# Fitting a minibinder to a DUF2521 family protein

How can a small helical protein cover exposed aromatic rings and leucines while also satisfying the polar groups and negative charges beside them? That is the problem at this site on a DUF2521 family protein from Ammoniphilus, whose sequence here may represent one domain.

Target sequence: MEDNIVSFEKLAVDRHEALQKKALYGIDSQELNKYYEAVVKDTIEHFSFLQKYLAEEFLGDTVIDCFTMGIKASKLRLDGKSVEDIEYVYSHDLQESLAQLSQRHQLYQFLRELDVYSLSMMAEDLGGKWFRKGILYGEKQRKMRLM

Starting 94-residue binder: MSEKVEEFLDLLDKYEEKVIELAEKSGKELTPEKIEEFLEIVDENSEEALELLESGEEDIKAEEGLSEEEKLEKIAFVVNFFLQRKERGKERAA

In silico complex, binder last:
């Protein structure tokens, strides 16, 4: 009983790590840096050194989690669903994921309420964009596997 | 090592049990073993790590109206942040 429970948990963790590793490979660093320069840099310019690192860790996790969720959601493309339909279906899961990230990062410990709000708005925009990119990347990967 | 880093470390050492208790209340497990791991990270003396720690201490001192408990909560937060950064660095580098 215990061996089966431990083995099952380990397999679930290994699968999650494999999916995140695939996400990291598929994320285009040039596109991400372009977003950072255009949107993030000026918004966090007044942050302390620690606060900038906290913000960047939070936004980085947003990208990874949302892109990973997009890869998983891309299965629905094979069922004929449009990207727009998938975005609608996943809208609650995306918002829930962002809320959990915000709580896990405990941004209020070192950031003012207005700065946390600004980061949350950026995370919503960033997350939605990389979720869509994750859908497209995941669809491409699945089609390559079928070929 | 800067005076701010030493002040941070002195508070952590003096109030270790309370820092651990406060971390648990926030849903983060912190143990004496993990605090030793944090101290090892600081002892490596990387410029980035020391600058982060100094910035954290500066931010704690600059915020007005913090109770002693609230300051210790922020210390626990910084310790956990360093530990999580180290774990992520290993995973991403591999």
């Amino acid at each position: 009983m215990e061996d089966n429970i431990v083995s099952f948990e380990k397999l679930a963790v290994d699968r999650h790590e494999a999916l995140q590793k695939k996400a990291l490979y598929g994320i285009d660093s040039q596109e991400l840096n372009k977003y950072y320069e255009a949107v993030v840099k000026d918004t966090i310019e007044h942050f302390s050194f620690l606060q900038k690192y906290l913000a960047e860790e939070f936004l980085g996790d947003t990208v990874i989690d949302c892109f990973t969720m997009g890869i998983k959601a891309s299965k629905l493309r094979l069922d004929g669903k449009s990207v727009e339909d998938i975005e609608y279906v996943y809208s609650h899961d995306l918002q829930e994921s962002l809320a959990q990230l915000s709580q896990r990062h405990q941004l209020y410990q070192f950031l003012r309420e207005l700065d946390v709000y600004s980061l949350s708005m950026m995370a919503e925009d960033l997350g939605g964009k990389w979720f869509r990119k994750g859908i497209l990347y995941g669809e491409k990967q699945r089609k390559m596997r079928l070929m | 090592m800067s005076e701010k880093v030493e002040e941070f470390l002195d508070l952590l050492d003096k109030y270790e049990e309370k820092v651990i208790e406060l971390a648990e209340k926030s849903g983060k497990e912190l143990t004496p073993e993990k605090i030793e791991e944090f101290l090892e990270i600081v002892d490596e003396n990387s410029e980035e790590a020391l600058e982060l720690l100094e910035s954290g201490e500066e931010d704690i001192k600059a915020e007005e109206g913090l109770s002693e408990e609230e300051k210790l909560e922020k210390i626990a937060f910084v310790v956990n942040f360093f530990l999580q950064r180290k774990e992520r660095g290993k995973e991403r580098a591999a």

All structures and outcomes here come from computational prediction, not from an assay. Each candidate carries mutations in the binder and is compared with the baseline, the best design up to that point.

## 1. G56→K/V78→S

Binder G56 grazes target L50 and F110, and V78 rests against the same F110 ring. What follows from placing lysine and serine there?

The pair is expected to hurt badly, and no reliable complex is predicted. Lysine may crowd a tight space, while serine probably offers the ring too little nonpolar surface.

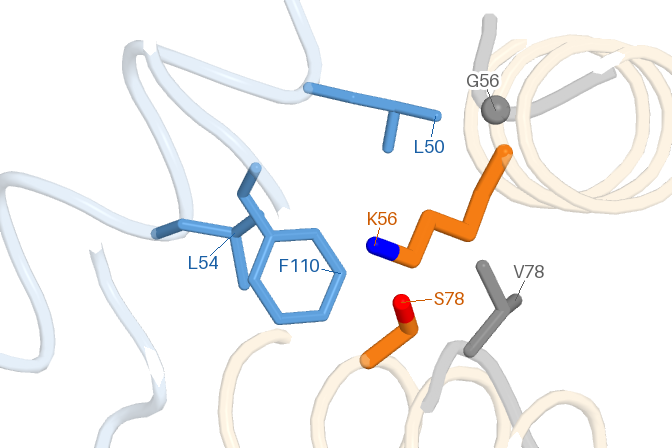
G56→K/V78→S near target L50, L54 and F110, with old side chains gray, new ones orange and target residues blue. In every panel, a dashed line is a polar contact in that particular model; the discussion ignores those that don't recur across predictions.

## 2. K74→Y/R88→K

Binder K74 hydrogen-bonds to the target's Q109 backbone and lies against F110, while R88 forms salt bridges with target E57 and D61. How do tyrosine and lysine compare?

The predicted effect is strongly negative, with the binder's placement uncertain. Position 88 keeps its charge, so suspicion falls on the rigid tyrosine, which may be unable to reproduce lysine's backbone bond.

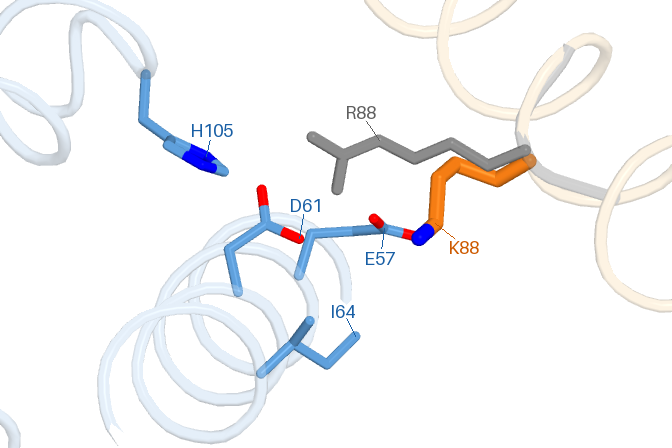
R88→K, overlaid on the earlier pose, near target E57 and D61.

## 3. K74→L/F81→L

Binder K74 meets target Q109 and F110, and F81 spans target L50, Y53, L54 and E57. What does leucine at both positions do?

It is predicted to weaken binding greatly. No dependable pose emerges. Leucine's side chain cannot donate the hydrogen bond that K74 supplies, a plausible cause, though the change at 81 may contribute.

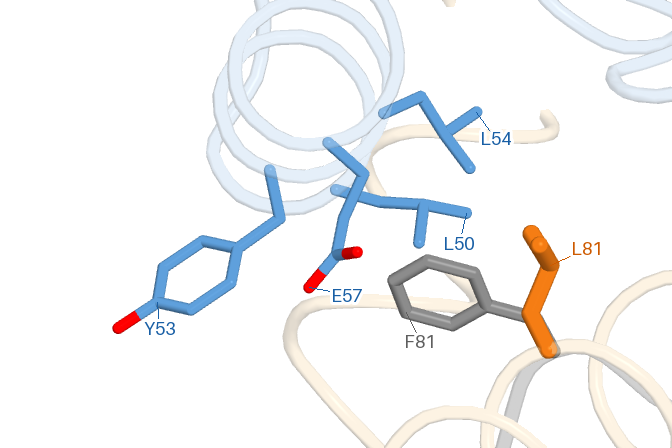
F81→L, overlaid on the earlier pose, among target L50, Y53, L54 and E57.

## 4. S55→A/K74→I

Binder S55 nestles against target F49 and L50, hydrogen-bonding to their backbone and to S48. K74 engages target Q109 and F110. What happens when both become nonpolar?

This candidate is predicted to be highly deleterious, and its docking is unresolved. Both side chains lose their hydrogen-bonding groups, which may be what aligns the binder's helices on the target.

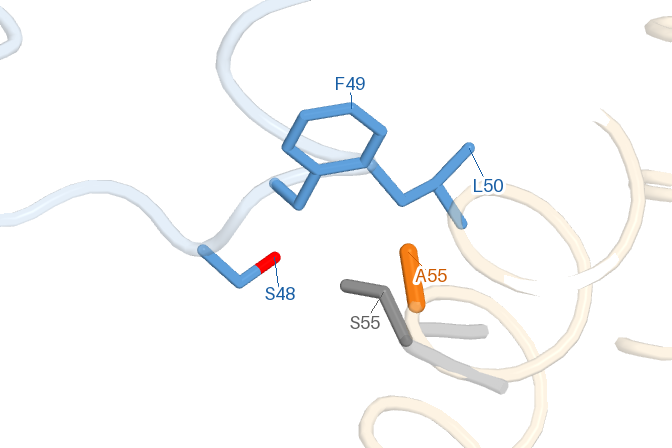
S55→A, overlaid on the earlier pose, beside target S48, F49 and L50.

## 5. E51→V/F77→V

Binder E51 leans on target F49, while F77 sits among target L54, Q106, Q109 and F110. How does a pair of valines fare?

The change is expected to hurt severely. V51 still meets F49, but V77 no longer reaches L54 or Q106, suggesting an underfilled pocket. Elsewhere, binder E48 loses target Y53 and binder D59 leaves F110, although binder R85 gains a hydrogen bond to Y53.

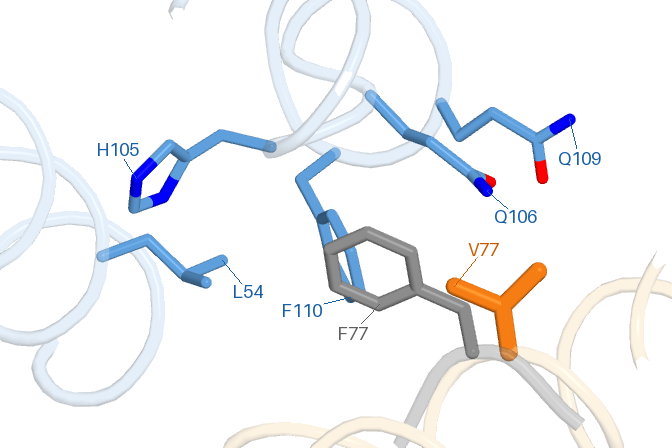
F77→V amid target L54, Q106, Q109 and F110.

## 6. R88→K/E91→R

Binder R88 pairs with target E57 and D61, while E91, further along helix 4, has no steady partner. What comes of exchanging one cation and reversing the nearby charge?

The predicted effect is positive, and this becomes the baseline. K88 keeps the salt bridges, and R91 just brushes target E17. A more positive helix end may suit these acidic neighbors, but neither mutation can be credited alone.

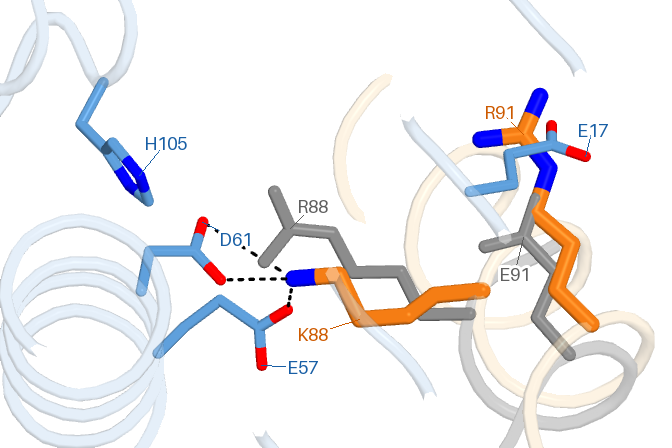
R88→K/E91→R with target E17, E57 and D61.

## 7. R85→M/R92→I

Binder R85 lies against target Y53, and R92 skims target D61 and I64. What if both arginines turn hydrophobic?

Binding is predicted to weaken sharply, with no trustworthy pose. Removing positive charge near the target's acidic patch may cost more than the modest original contacts suggest.

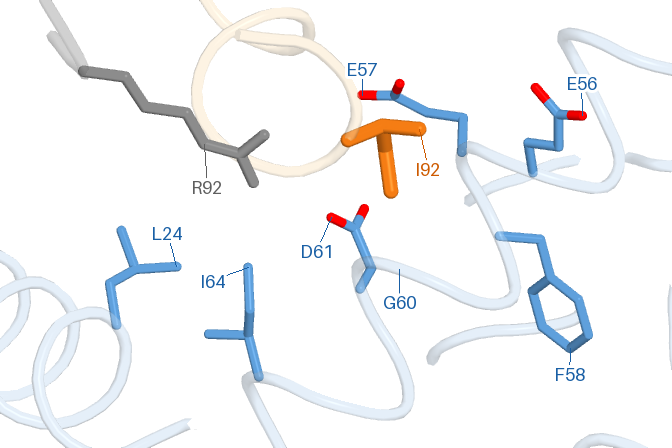
R92→I, overlaid on the earlier pose, near target E57, D61 and I64.

## 8. E51→H/K74→R

Binder E51 touches target F49, and K74 reaches the target's Q109 backbone and F110. Do histidine and arginine make a difference?

They are expected to hurt. H51 retains F49, and R74 keeps lysine's contacts while adding packing against Q109, so the contacts do not explain the decline.

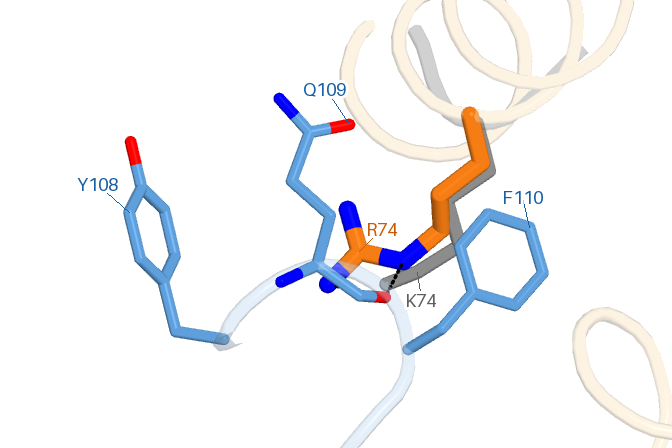
K74→R beside target Y108, Q109 and F110.

## 9. L52→I/F77→W

Binder L52 covers target F49, L50 and Y53, and F77 contacts target L54, Q106, Q109 and F110. What results from different branching and a larger ring?

The combination is predicted to be very deleterious. I52 loses L50, whereas W77 adds L50 to the old ring's partners. Isoleucine may fit the patch poorly, or tryptophan may be too bulky despite its extra reach.

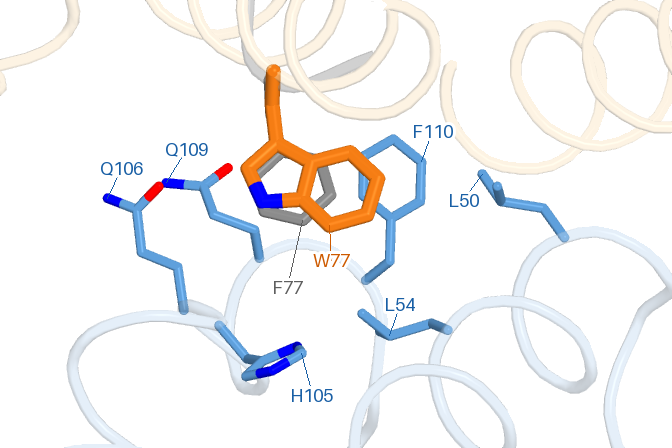
F77→W among target L50, L54, Q106, Q109 and F110.

## 10. F77→P/F81→Y

Binder F77 occupies the pocket between target L54 and F110, and F81 covers target L50, Y53, L54 and E57. How does helix 4 respond to proline and tyrosine?

A large negative effect is predicted, and the complex is poorly defined. Proline removes an aromatic ring and lacks the backbone NH a helix uses, making it the likelier cause.

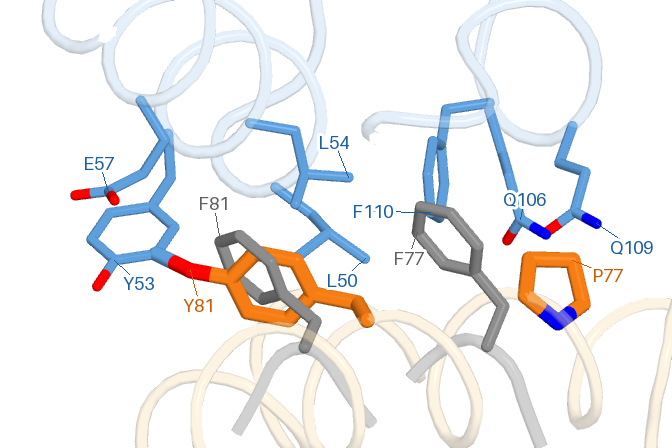
F77→P/F81→Y with target L50, Y53, L54 and F110.

## 11. E51→K/F77→Y

Binder E51 rests on target F49, and F77 lies among target L54, Q106, Q109 and F110. What do a charge reversal and an added hydroxyl bring?

Together they are predicted to strengthen binding, and both enter the baseline. K51 stays on F49. Y77 preserves the ring's packing and adds a hydrogen bond to the target's H105 backbone. That bond plausibly helps secure the ring, although the charge at 51 may also matter.

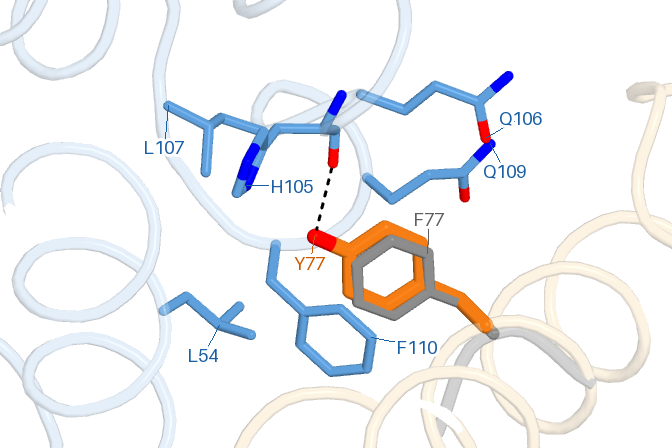
F77→Y near target L54, H105, Q106 and F110.

## 12. E48→F/F81→V

Binder E48 touches and hydrogen-bonds to target Y53, while F81 meets target L50, Y53, L54 and E57. What happens when helix 3 gains a ring and helix 4 gives one up?

The exchange is expected to help, and it is carried forward. F48 lies against target F49 and Y53, while V81 keeps only Y53. New aromatic packing may outweigh the lost hydrogen bond and the reduced coverage at 81.

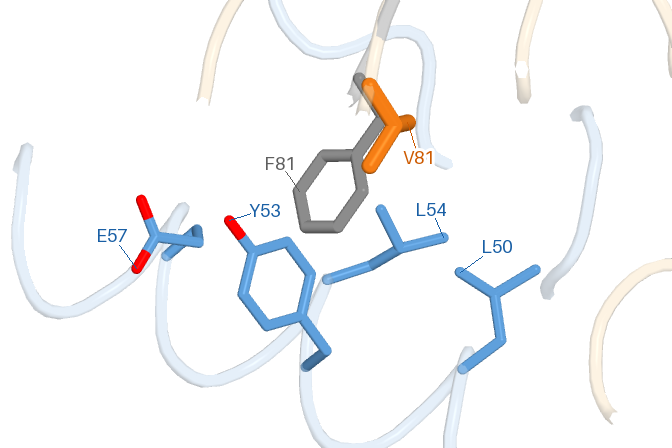
F81→V facing target L50, Y53, L54 and E57.

## 13. E73→M/K74→Y

Binder E73 only grazes target Q109, whereas K74 bonds to its backbone and contacts target F110. How do methionine and tyrosine perform?

They are predicted to weaken binding substantially, leaving no credible pose. Tyrosine at 74 also appears in candidate 2, which points again to the loss of lysine without isolating it.

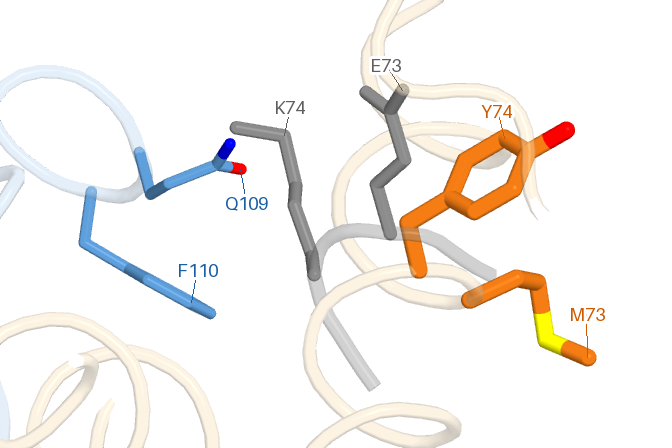
E73→M/K74→Y, overlaid on the earlier pose, by target Q109 and F110.

## 14. Y77→D/R85→Q

Binder Y77 fills the target's L54–F110 pocket and bonds to the H105 backbone, and R85 rests on target Y53. What do aspartate and glutamine change?

The predicted effect is heavily negative. D77 retains only F110, and Q85 hydrogen-bonds to Y53. The binder shifts: its S26, K28 and D59 lose contacts, while its V81 and R92 gain some. A short, charged side chain probably suits this partly nonpolar pocket poorly.

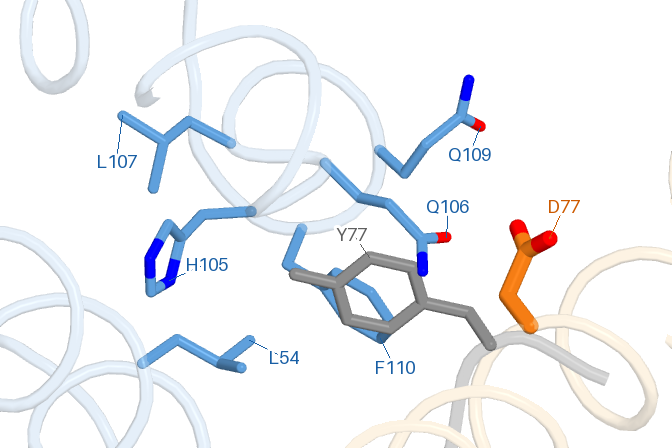
Y77→D amid target L54, H105, Q109 and F110.

## 15. K28→H/L52→W

Binder K28, in a loop, hydrogen-bonds to the target's R104 backbone, and L52 contacts target F49, L50 and Y53. What is the effect of rings at both positions?

This pair is expected to hurt considerably. H28 bonds to target Q106 instead, and W52 loses F49. Binder Y77 and V81 also lose packing against target Q106 and Y53, respectively, so tryptophan may be wedging the surfaces apart.

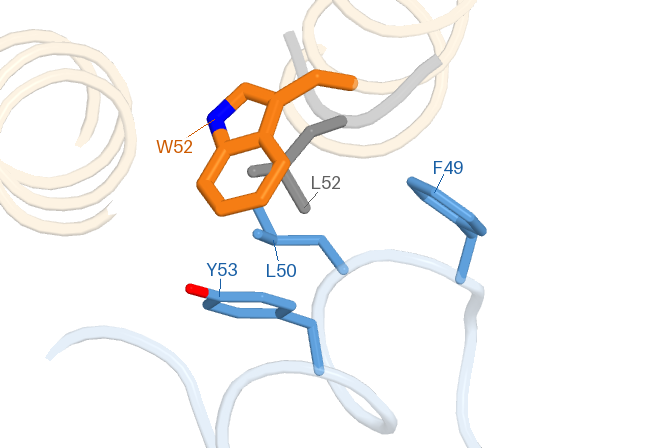
L52→W against target F49, L50 and Y53.

## 16. R91→D/A94→E

In this baseline, binder R91 has no lasting target contact, and A94 barely reaches target K21. How does a more acidic tail behave?

It is predicted to be roughly neutral, so the baseline stands. Neither new residue holds a steady contact, suggesting that these positions lie outside the working interface.

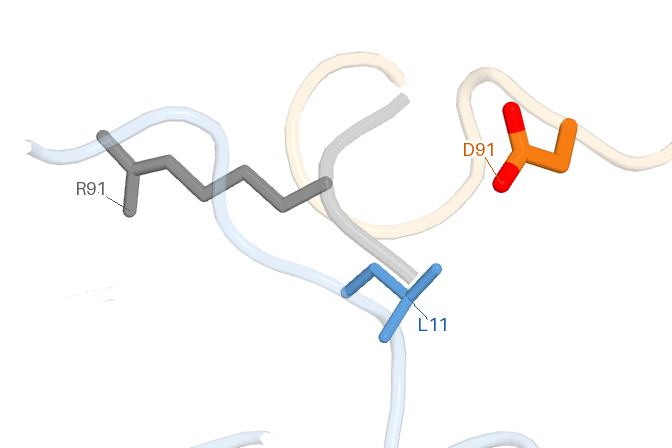
R91→D, with the old binder overlaid on the new pose and target L11 shown.

## 17. S55→Y/Y77→F

Binder S55 hydrogen-bonds to target S48 and the F49 and L50 backbone, while Y77 bonds to the target's H105 backbone. What if the first grows and the second sheds its hydroxyl?

Predicted binding weakens drastically, and no convincing pose remains. Earlier baselines dock with F77, so crowding by tyrosine in serine's small space is the likelier explanation.

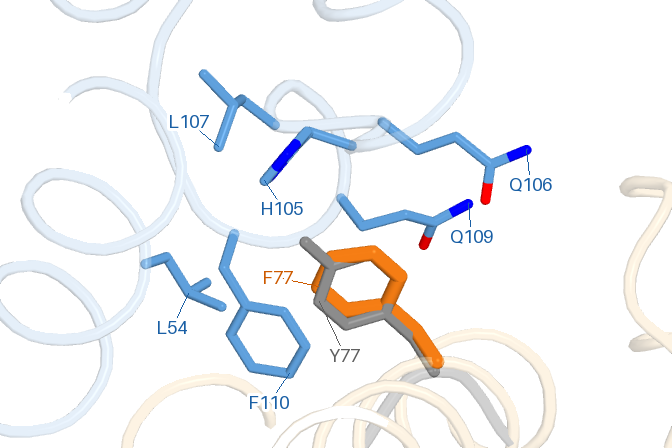
Y77→F, overlaid on the earlier pose, near target L54, H105 and F110.

## 18. E73→R/K88→Y

Binder E73 brushes target Q109, and K88 forms salt bridges with target E57 and D61. Where do arginine and tyrosine leave the design?

The mutations are predicted to be deleterious. R73 still only brushes Q109, and Y88 scarcely meets the acids, although binder V81 gains target L54. Losing the salt bridges probably accounts for the decline.

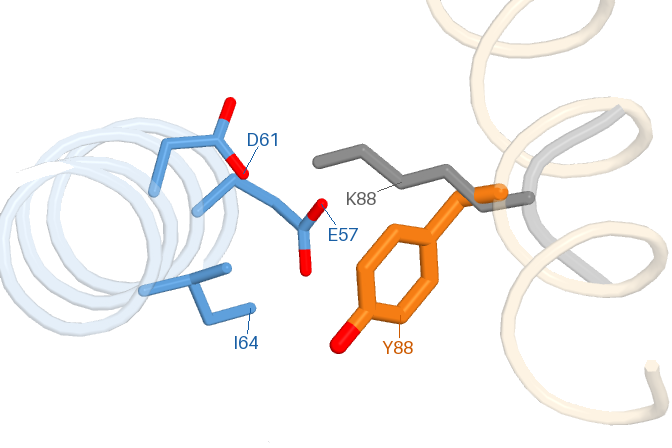
K88→Y beside target E57, D61 and I64.

## What the target favors

Candidate 12 is the best design overall. It carries E48→F/E51→K/F77→Y/F81→V/R88→K/E91→R, has a confidently modelled interface and is predicted to bind far better than the start.

Final sequence: MSEKVEEFLDLLDKYEEKVIELAEKSGKELTPEKIEEFLEIVDENSEFALKLLESGEEDIKAEEGLSEEEKLEKIAYVVNVFLQRKEKGKRRAA

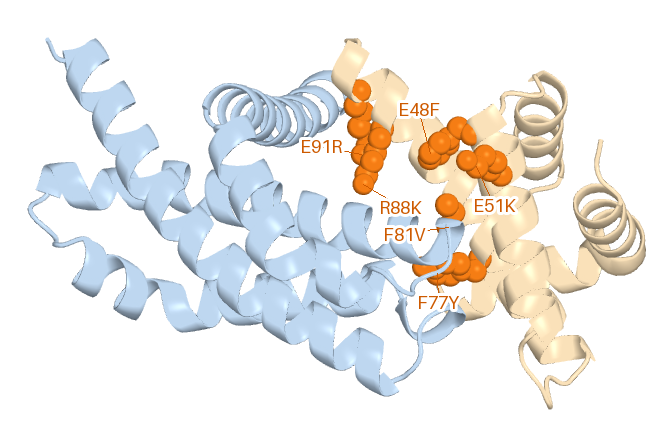
The whole final complex, with the target pale blue, the binder pale orange and side chains that differ from the start as orange spheres.

Because mutations come in pairs, preferences at single positions are inferences. Over target F49, L50 and Y53, the predictions favor nonpolar cover from binder F48 and L52, flanked by K51, V81 and R85. Around target F110, they favor binder I60 and V78, with a tyrosine at 77 that also reaches the target's H105 backbone.

Polar anchors frame this packing. Binder S26 and K28 meet target Q106 and R104, and binder D59 and a small S55 bond to target S48. Lysine is preferred at 74 for the target's Q109 backbone, and a positive side chain at 88 for target E57 and D61.

The predictions argue against replacing binder K74, even with arginine, reshaping L52 or S55, or stripping positive charge from 85, 88 and 92. At 77, they disfavor small, acidic, helix-breaking or oversized side chains.